Editing a minibinder against a PIN domain protein

The starting design is a 79-residue minibinder that lies across its target, a PIN domain-containing protein from Nostocales. The structures and binding effects described here are all calculated, not measured.

Target sequence: MRLEGRIKQAFPSALIVVPENIVQLMTNHPNDRHVLAAAVVAKANIIVTSNLKHFQDRDLAPWQIQAKSPDEFLTELYYLYPEQVIEVLQLQSQSLKKPPMSFIELLELLSREAPRFTSNIKSQI

Starting design: MDFEKILKENPGFDKGKFIVDLFGGDDPADDFPGSAPKNEDDLEDYLDASDDSEEAIKARIKFDLRELALELRELLKKQ

The two are predicted to dock like this:
């Protein structure tokens, strides 16, 4: 057994490969075609990304995929499932240890990238 | 709030049919190859390699946003 194969088996998350022929079918920004192809292979309908300019609607629509910022995505998910979102956030704050963060501290950190999402939550507490 | 409009405009939202690309295309459900941190220990190693405190803060935020989205995806798949 080659050492390279044993390392990959011990850390399998690095081995999900999108076929290059699928990547080459994508028409979005060349540096992110592997991301769009991964979404197609995974049968996802949404890509959550901060780099929206690499995922124009005309390039995603043939695949029935939309790109959303983390802020937009989480804001919409909070409208749909407010109790579940709060529950997961509270559990996340309890699990963080480097450094530990309270629920409010976690919201303040996230507000730098997801300001509408966190503002909506703050208005409910 | 218009639940039916959000679901109609976003097929698969209620089934967790999304991937998260905050660390260059990392999809934790099917794990896309990359250097993205998978846990707090990996994040600490990533942050220790950074000599830019603003970059470190951004990486922390990306990690926390991704973990949030992934936990929500697992919750939605169970519905």
């Amino acid at each position: 057994m080659r050492l390279e194969g044993r390392i990959k088996q011990a850390f399998p998350s690095a081995l999900i490969v999108v076929p290059e022929n699928i990547v080459q079918l994508m028409t979005n920004h060349p540096n992110d075609r592997h991301v769009l192809a991964a979404a197609v292979v995974a049968k996802a309908n949404i890509i959550v990304t901060s780099n929206l300019k690499h995922f124009q609607d005309r390039d995603l629509a043939p695949w029935q995929i939309q790109a959303k910022s983390p802020d937009e995505f989480l804001t919409e998910l909070y409208y749909l499932y407010p109790e579940q979102v709060i529950e997961v956030l509270q559990l996340q704050s309890q699990s963080l240890k480097k450094p530990p963060m309270s629920f409010i501290e976690l919201l303040e950190l996230l507000s730098r990238e997801a300001p509408r999402f966190t503002s909506n939550i703050k208005s409910q507490i | 709030m218009d639940f039916e409009k959000i679901l109609k405009e976003n097929p698969g939202f209620d089934k967790g049919k999304f991937i998260v690309d905050l660390f260059g295309g990392d999809d934790p459900a099917d794990d896309f190859p990359g250097s993205a941190p998978k846990n707090e220990d990996d994040l600490e190693d990533y942050l220790d390699a950074s000599d830019d405190s603003e970059e470190a803060i951004k990486a922390r935020i990306k990690f926390d946003l991704r973990e949030l989205a992934l936990e929500l995806r697992e919750l939605l798949k169970k519905q």

The binder's first helix rests on target Y79 and L80. Its short strand pairs with the target strand running from I46 to T49, its second helix meets target K98, and its third lays leucines along a hydrophobic surface that includes target L74, V88 and L110. Each candidate is made from and compared with the reference, the best design so far. Edits always name binder residues.

What does K17N do to a loop lysine whose backbone hydrogen-bonds with target N45 and I46?

Prediction: The calculation is indifferent, and the starting design remains the reference. Asparagine keeps the same bonds, probably because they need only the main chain.

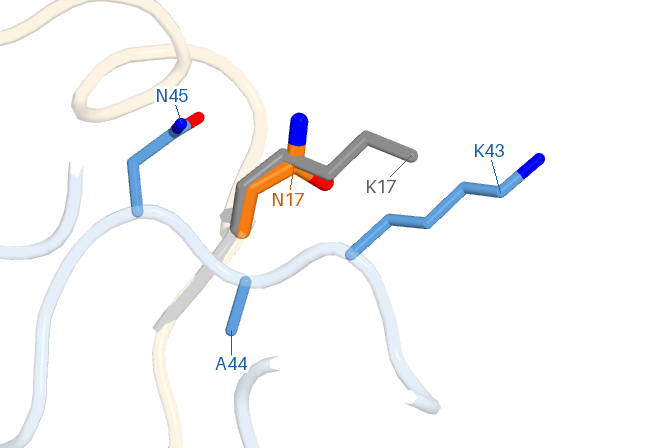
K17N near target K43, A44 and N45, with the old side chain gray, the new one orange and target residues blue. Here and below, any dashes link polar atoms that lie close in one sampled model; the text follows the consensus of the predictions, so the two can differ.

How do I6Y, K17H and R60W fare together? Binder I6 lies against target E76, Y79 and L80, K17 pairs with the backbone of target N45 and I46, and R60 hydrogen-bonds to the backbone of target K98.

Prediction: The candidate is strongly disfavored, and the binder shifts on the target. Y6 hydrogen-bonds to target E76 but leaves Y79, H17 loses its bond with target I46, and W60 trades the K98 bond for contact with target P99, M101 and L109. The bulky rings may disturb the fit, but no single edit can be blamed.

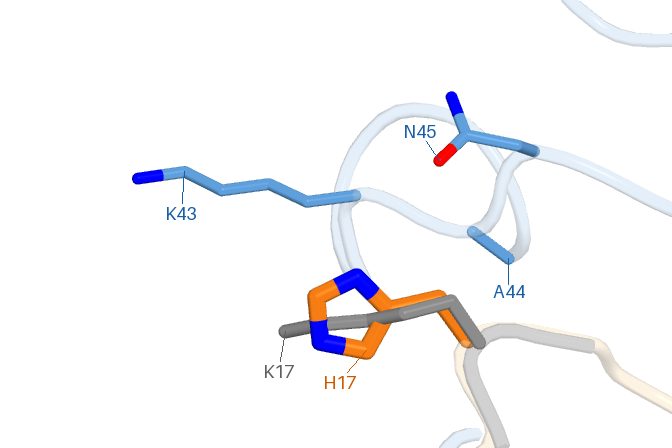
K17H beside target K43, A44 and N45.

What about F13I, in a loop where phenylalanine touches target I46, F73, E76, L77 and L80?

Prediction: The effect is positive, and this candidate becomes the reference. Isoleucine keeps the hydrophobic partners and drops only target E76. A smaller, branched side chain may fit this patch without crowding the acidic residue at its edge.

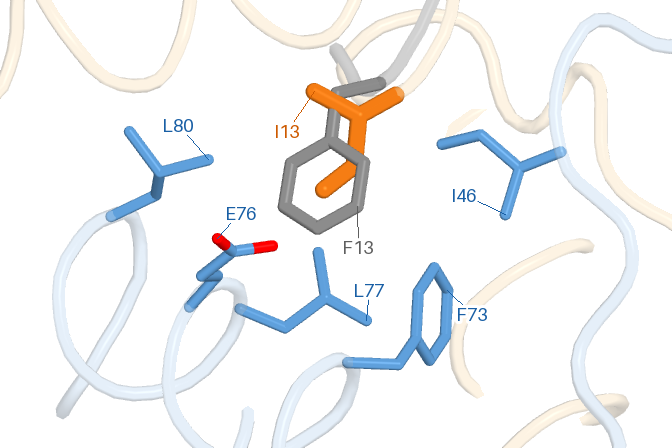
F13I among target I46, F73, E76, L77 and L80.

Does P33L matter, given that this loop proline has no lasting contact with the target?

Prediction: It has a large negative effect. Leucine finds no steady partner either, while binder E40 loses contacts with target K97 and K98 and binder E54 loses its salt bridge to target R112. Proline restricts the backbone, so it may hold the loop in a shape that positions the helices after it.

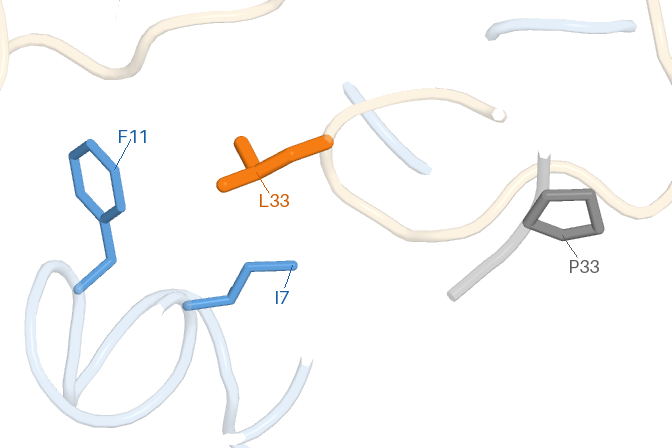
P33L with target I7 and F11, the old binder superimposed on the new pose.

What follows from R66L, at a third-helix arginine with no regular target partner?

Prediction: Little changes, and the reference stands. Leucine reaches target A10 while binder L65 loses touch with target P70, so the gain and loss may offset each other.

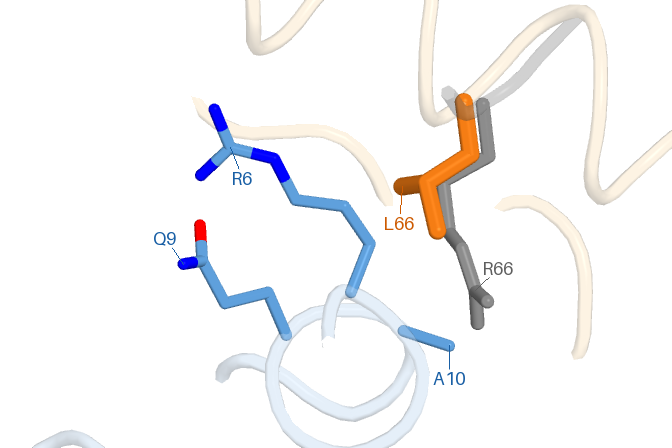
R66L near target R6, Q9 and A10.

In the binder's strand, V20 only grazes target V48. How does V20I compare?

Prediction: It comes out about level and is not kept. The extra carbon settles against target V48, a gain apparently too small to matter.

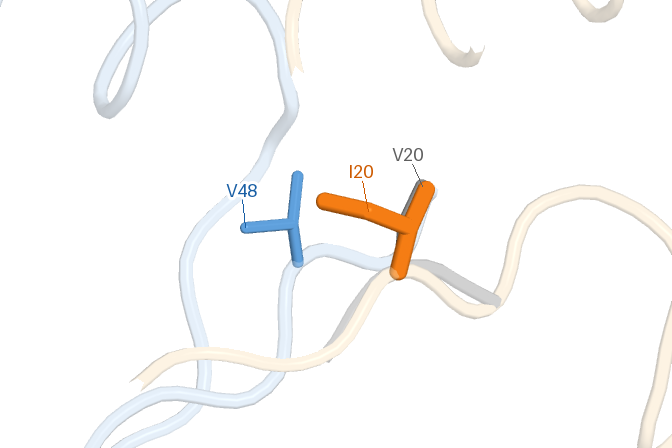
V20I beside target V48.

Binder F18, also in the strand, rests on target I46 and F73. What happens with F18W?

Prediction: The calculation has no clear preference, so phenylalanine stays. Tryptophan extends to target V48 and L77 as well, which suggests spare room but little reward for filling it.

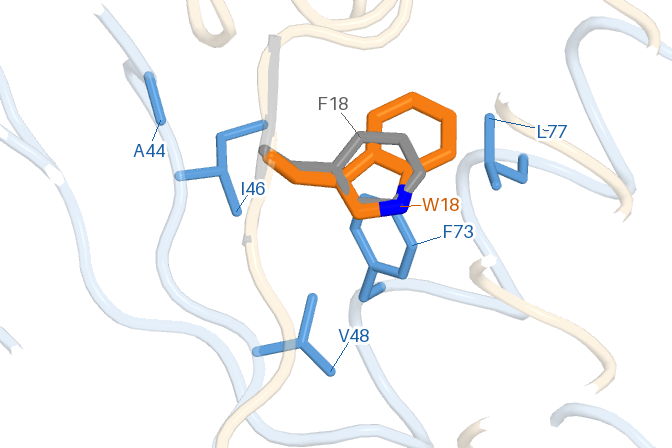
F18W with target A44, I46, V48, F73 and L77.

How does K17N fare now that the reference carries I13, with the lysine's backbone still bonded to target N45 and I46?

Prediction: The effect is again neutral, and the edit is left behind. The backbone pairing survives, and a new contact between binder D26 and target H54 brings no evident benefit.

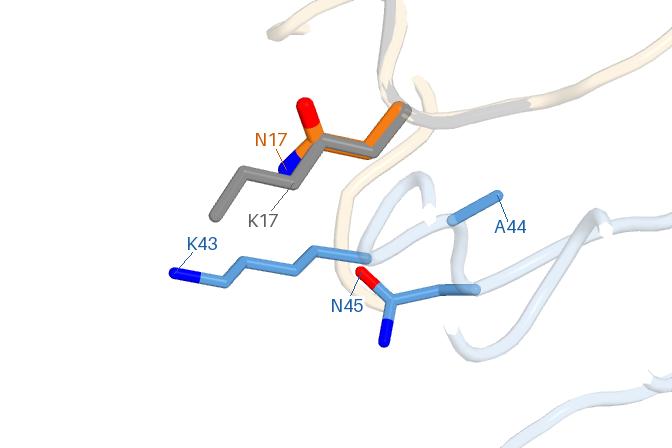
K17N next to target K43, A44 and N45.

Near the binder's N terminus, D2 just brushes target Y79. What does D2V change?

Prediction: The candidate roughly ties with the reference and is set aside. Valine leans on target Y79, but binder M1 lets go of it, so one hydrophobic contact seems simply to replace another.

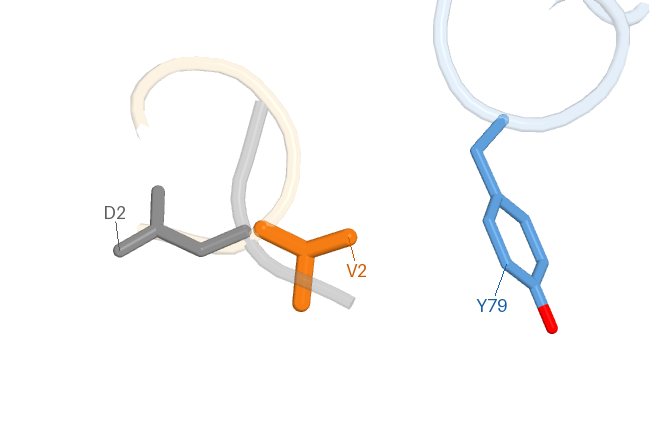
D2V beside target Y79.

And F3K, where a first-helix phenylalanine sits against target L80?

Prediction: This edit is favored by the calculation and joins the reference. Lysine touches both target Y79 and L80. Its long carbon chain can plausibly lie across them while its charged tip stays in water.

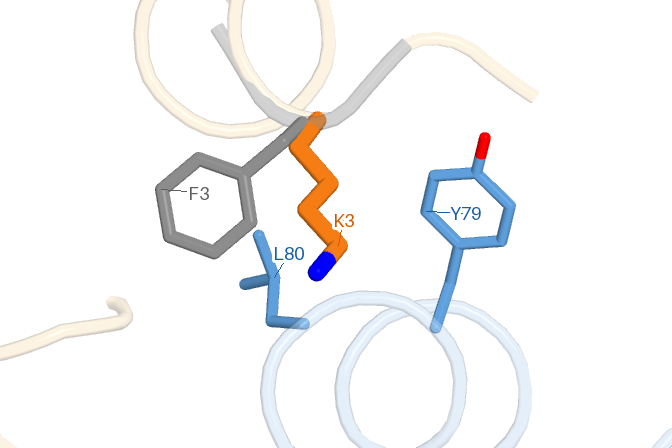
F3K with target Y79 and L80.

Binder L65, in the third helix, contacts target P70 and L110. What is the result of L65D?

Prediction: The effect is strongly negative. Aspartate makes only glancing contact with target P70, L74, L110 and E113, and binder I61 also loses target L110. A short acidic group probably pays to shed water in this hydrophobic site, and target E113 may repel it.

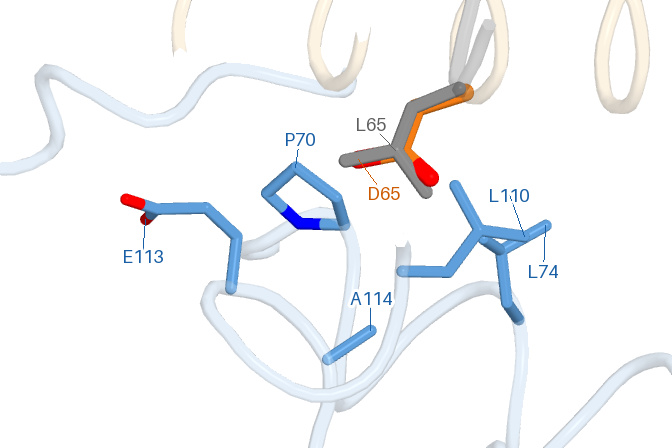
L65D among target P70, L74, L110, E113 and A114.

What do I13E, P33A and D64L do in combination? Binder I13 sits on target I46, F73, L77 and L80, P33 has no steady partner, and D64 touches target L106 and makes a backbone hydrogen bond to target Q92.

Prediction: The calculation disfavors the set. E13 loses the hydrophobic patch, A33 skims target S13 and A14, and L64 keeps the backbone bond while contacting target Q92, L96 and L110. Putting a charge at position 13 is a likely cost, although losing the proline could contribute too.

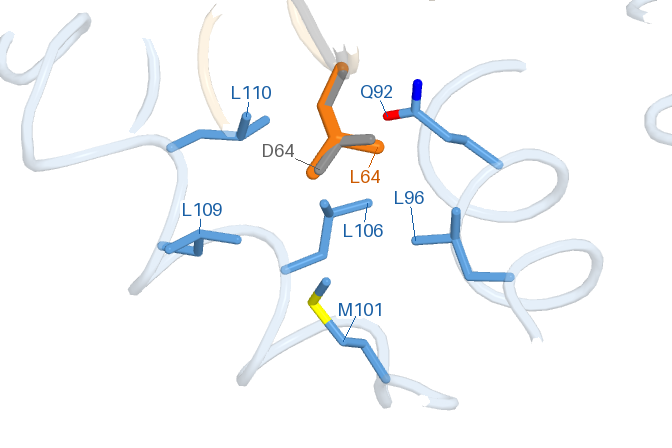
D64L with target Q92, L96, M101, L106, L109 and L110.

How does L7I affect a first-helix position that rests on target L80?

Prediction: It makes no appreciable difference, and leucine is retained. Isoleucine meets the same target residue, so either shape appears to serve.

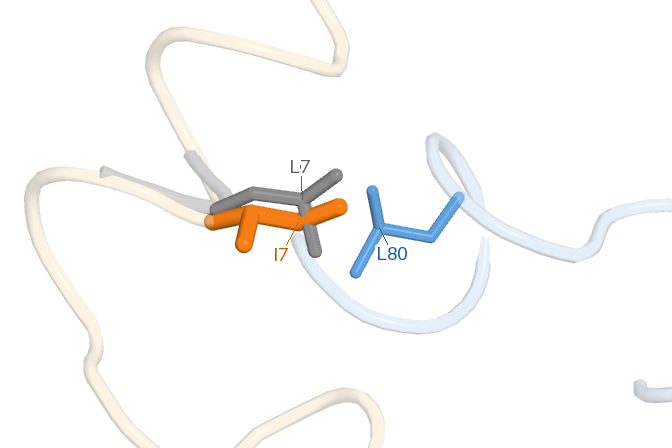
L7I beside target L80.

What if F18Y adds a hydroxyl to the ring lying on target I46 and F73?

Prediction: The result is essentially unchanged, as is the reference. Tyrosine keeps both partners and forms no new hydrogen bond to the target, so the ring presumably does the work.

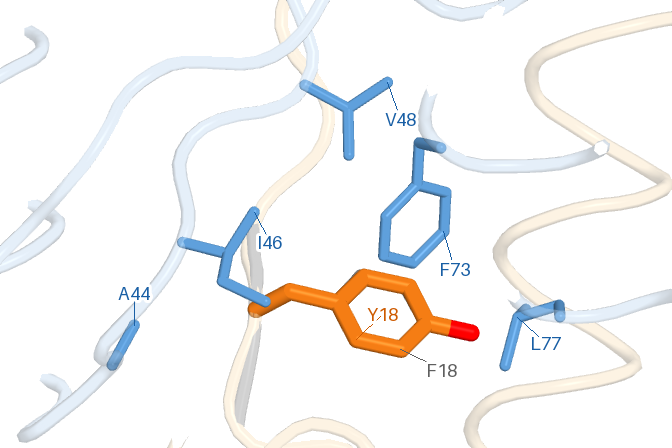
F18Y with target A44, I46, V48, F73 and L77.

Where do D31K, L65V and L75P lead? Binder D31 has no stable target contact, L65 meets target P70 and L110, and L75 now only lightly touches target V88.

Prediction: Their joint effect is negative. K31 and P75 have no steady partners, V65 exchanges the leucine's contacts for target L74, and binder E40 loses its hold on target L96, K97 and K98. Valine may be too short and proline may distort the third helix, but these costs cannot be separated.

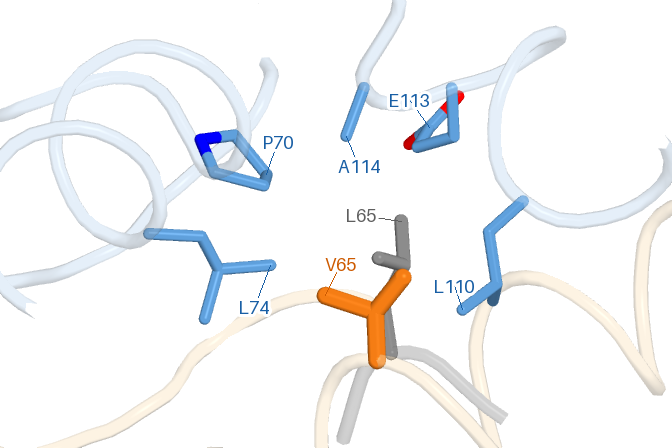
L65V among target P70, L74, L110, E113 and A114.

What comes of D42E, S50L and D64N? Binder D42 in the second helix and S50 in a loop lack steady target contacts, while D64 touches target L106 and bonds through its backbone to target Q92.

Prediction: The combination is favored, and all three edits pass into the reference. E42 and L50 still have no regular partners. N64 keeps the old contacts and adds a hydrogen bond to target Q92, and binder R60 gains target L109. A neutral amide may suit this partly hydrophobic spot better than a charge, though its share of the gain is not isolated.

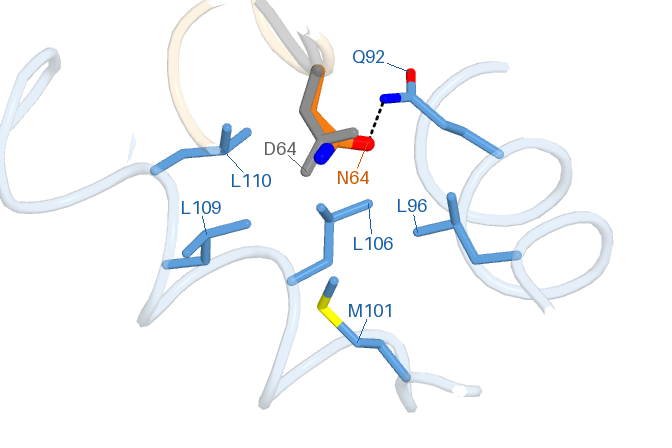
D64N with target Q92, L96, M101, L106, L109 and L110.

How do F18L, R60K and L68V work out? Binder F18 contacts target I46 and F73, R60 touches target L109 and bonds to the backbone of target K98, and L68 nestles among target L74, V88, L89 and F117.

Prediction: This candidate is disfavored, and the binder moves on the target. L18 keeps its partners, but K60 loses the hydrogen bond, and V68 gives up target L74 and F117 while picking up Q92. Binder E40 also loses contacts with target L96 and K97. Shorter side chains at 60 and 68 may lack the reach, though neither is tested alone.

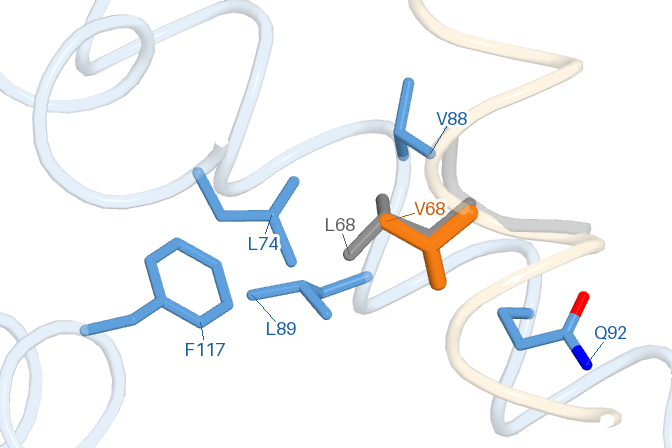
L68V among target L74, V88, L89, Q92 and F117.

What is the effect of I13L, K17N and E54P? Binder I13 lies on target I46, F73, L77 and L80, K17 pairs with the backbone of target N45 and I46, and E54 in the third helix forms a salt bridge with target R112.

Prediction: The effect is negative, so the reference holds. L13 and N17 preserve their contacts, but P54 has no salt bridge, and binder N64 loses its added hydrogen bond to target Q92. Since K17N alone is neutral in earlier candidates, E54P is a plausible cause, with I13L not ruled out.

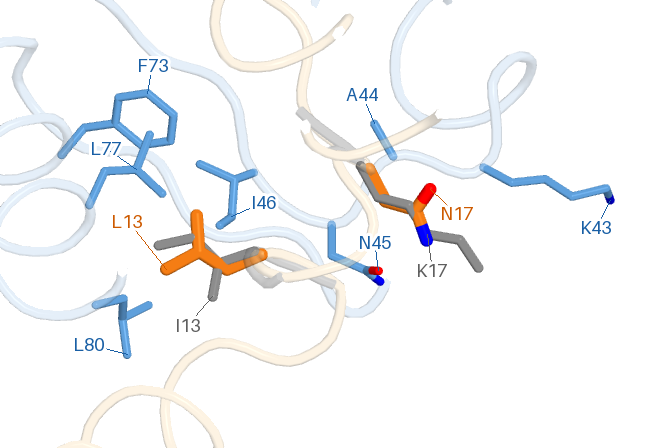
I13L and K17N with target K43, A44, N45, I46, F73, L77 and L80.

The best design overall carries F3K, F13I, D42E, S50L and D64N. The calculation favors it over the start by a wide margin and models its interface with confidence.

Final design: MDKEKILKENPGIDKGKFIVDLFGGDDPADDFPGSAPKNEDELEDYLDALDDSEEAIKARIKFNLRELALELRELLKKQ

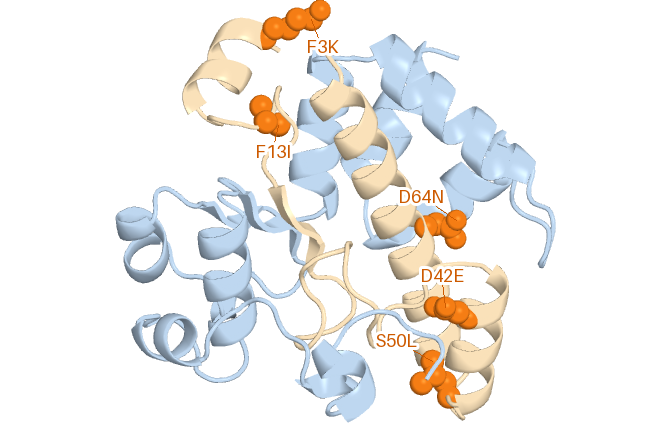
The final complex, with the target pale blue, the binder pale orange and the side chains that differ from the start as orange spheres.

For this target, the predictions favor backbone pairing with target N45, I46 and V48, flanked by hydrophobic contacts. Binder position 13 does better with isoleucine than phenylalanine on the patch around target F73 and L77. Position 18 accepts any of the aromatics tried, and position 17 takes lysine or asparagine. At position 3, lysine is preferred to phenylalanine beside target Y79 and L80.

On the third helix, the best modelled design keeps leucines at 65, 68 and 72 against the surface formed by target P70, L74, V88 and L110. Polar partners border it: binder N64 for target Q92, E54 for target R112, and E40, D41 and R60 for target K98.

The clearest things to avoid, by these predictions, are aspartate at binder position 65 and leucine in place of P33, even though that proline has no steady target contact. Evidence from combined edits also cautions against a charge at 13, shorter residues at 60, 65 and 68, prolines in the third helix, and large rings at 6 and 60. Extra hydrophobic contact at 2, 18, 20 or 66 brings no clear predicted gain.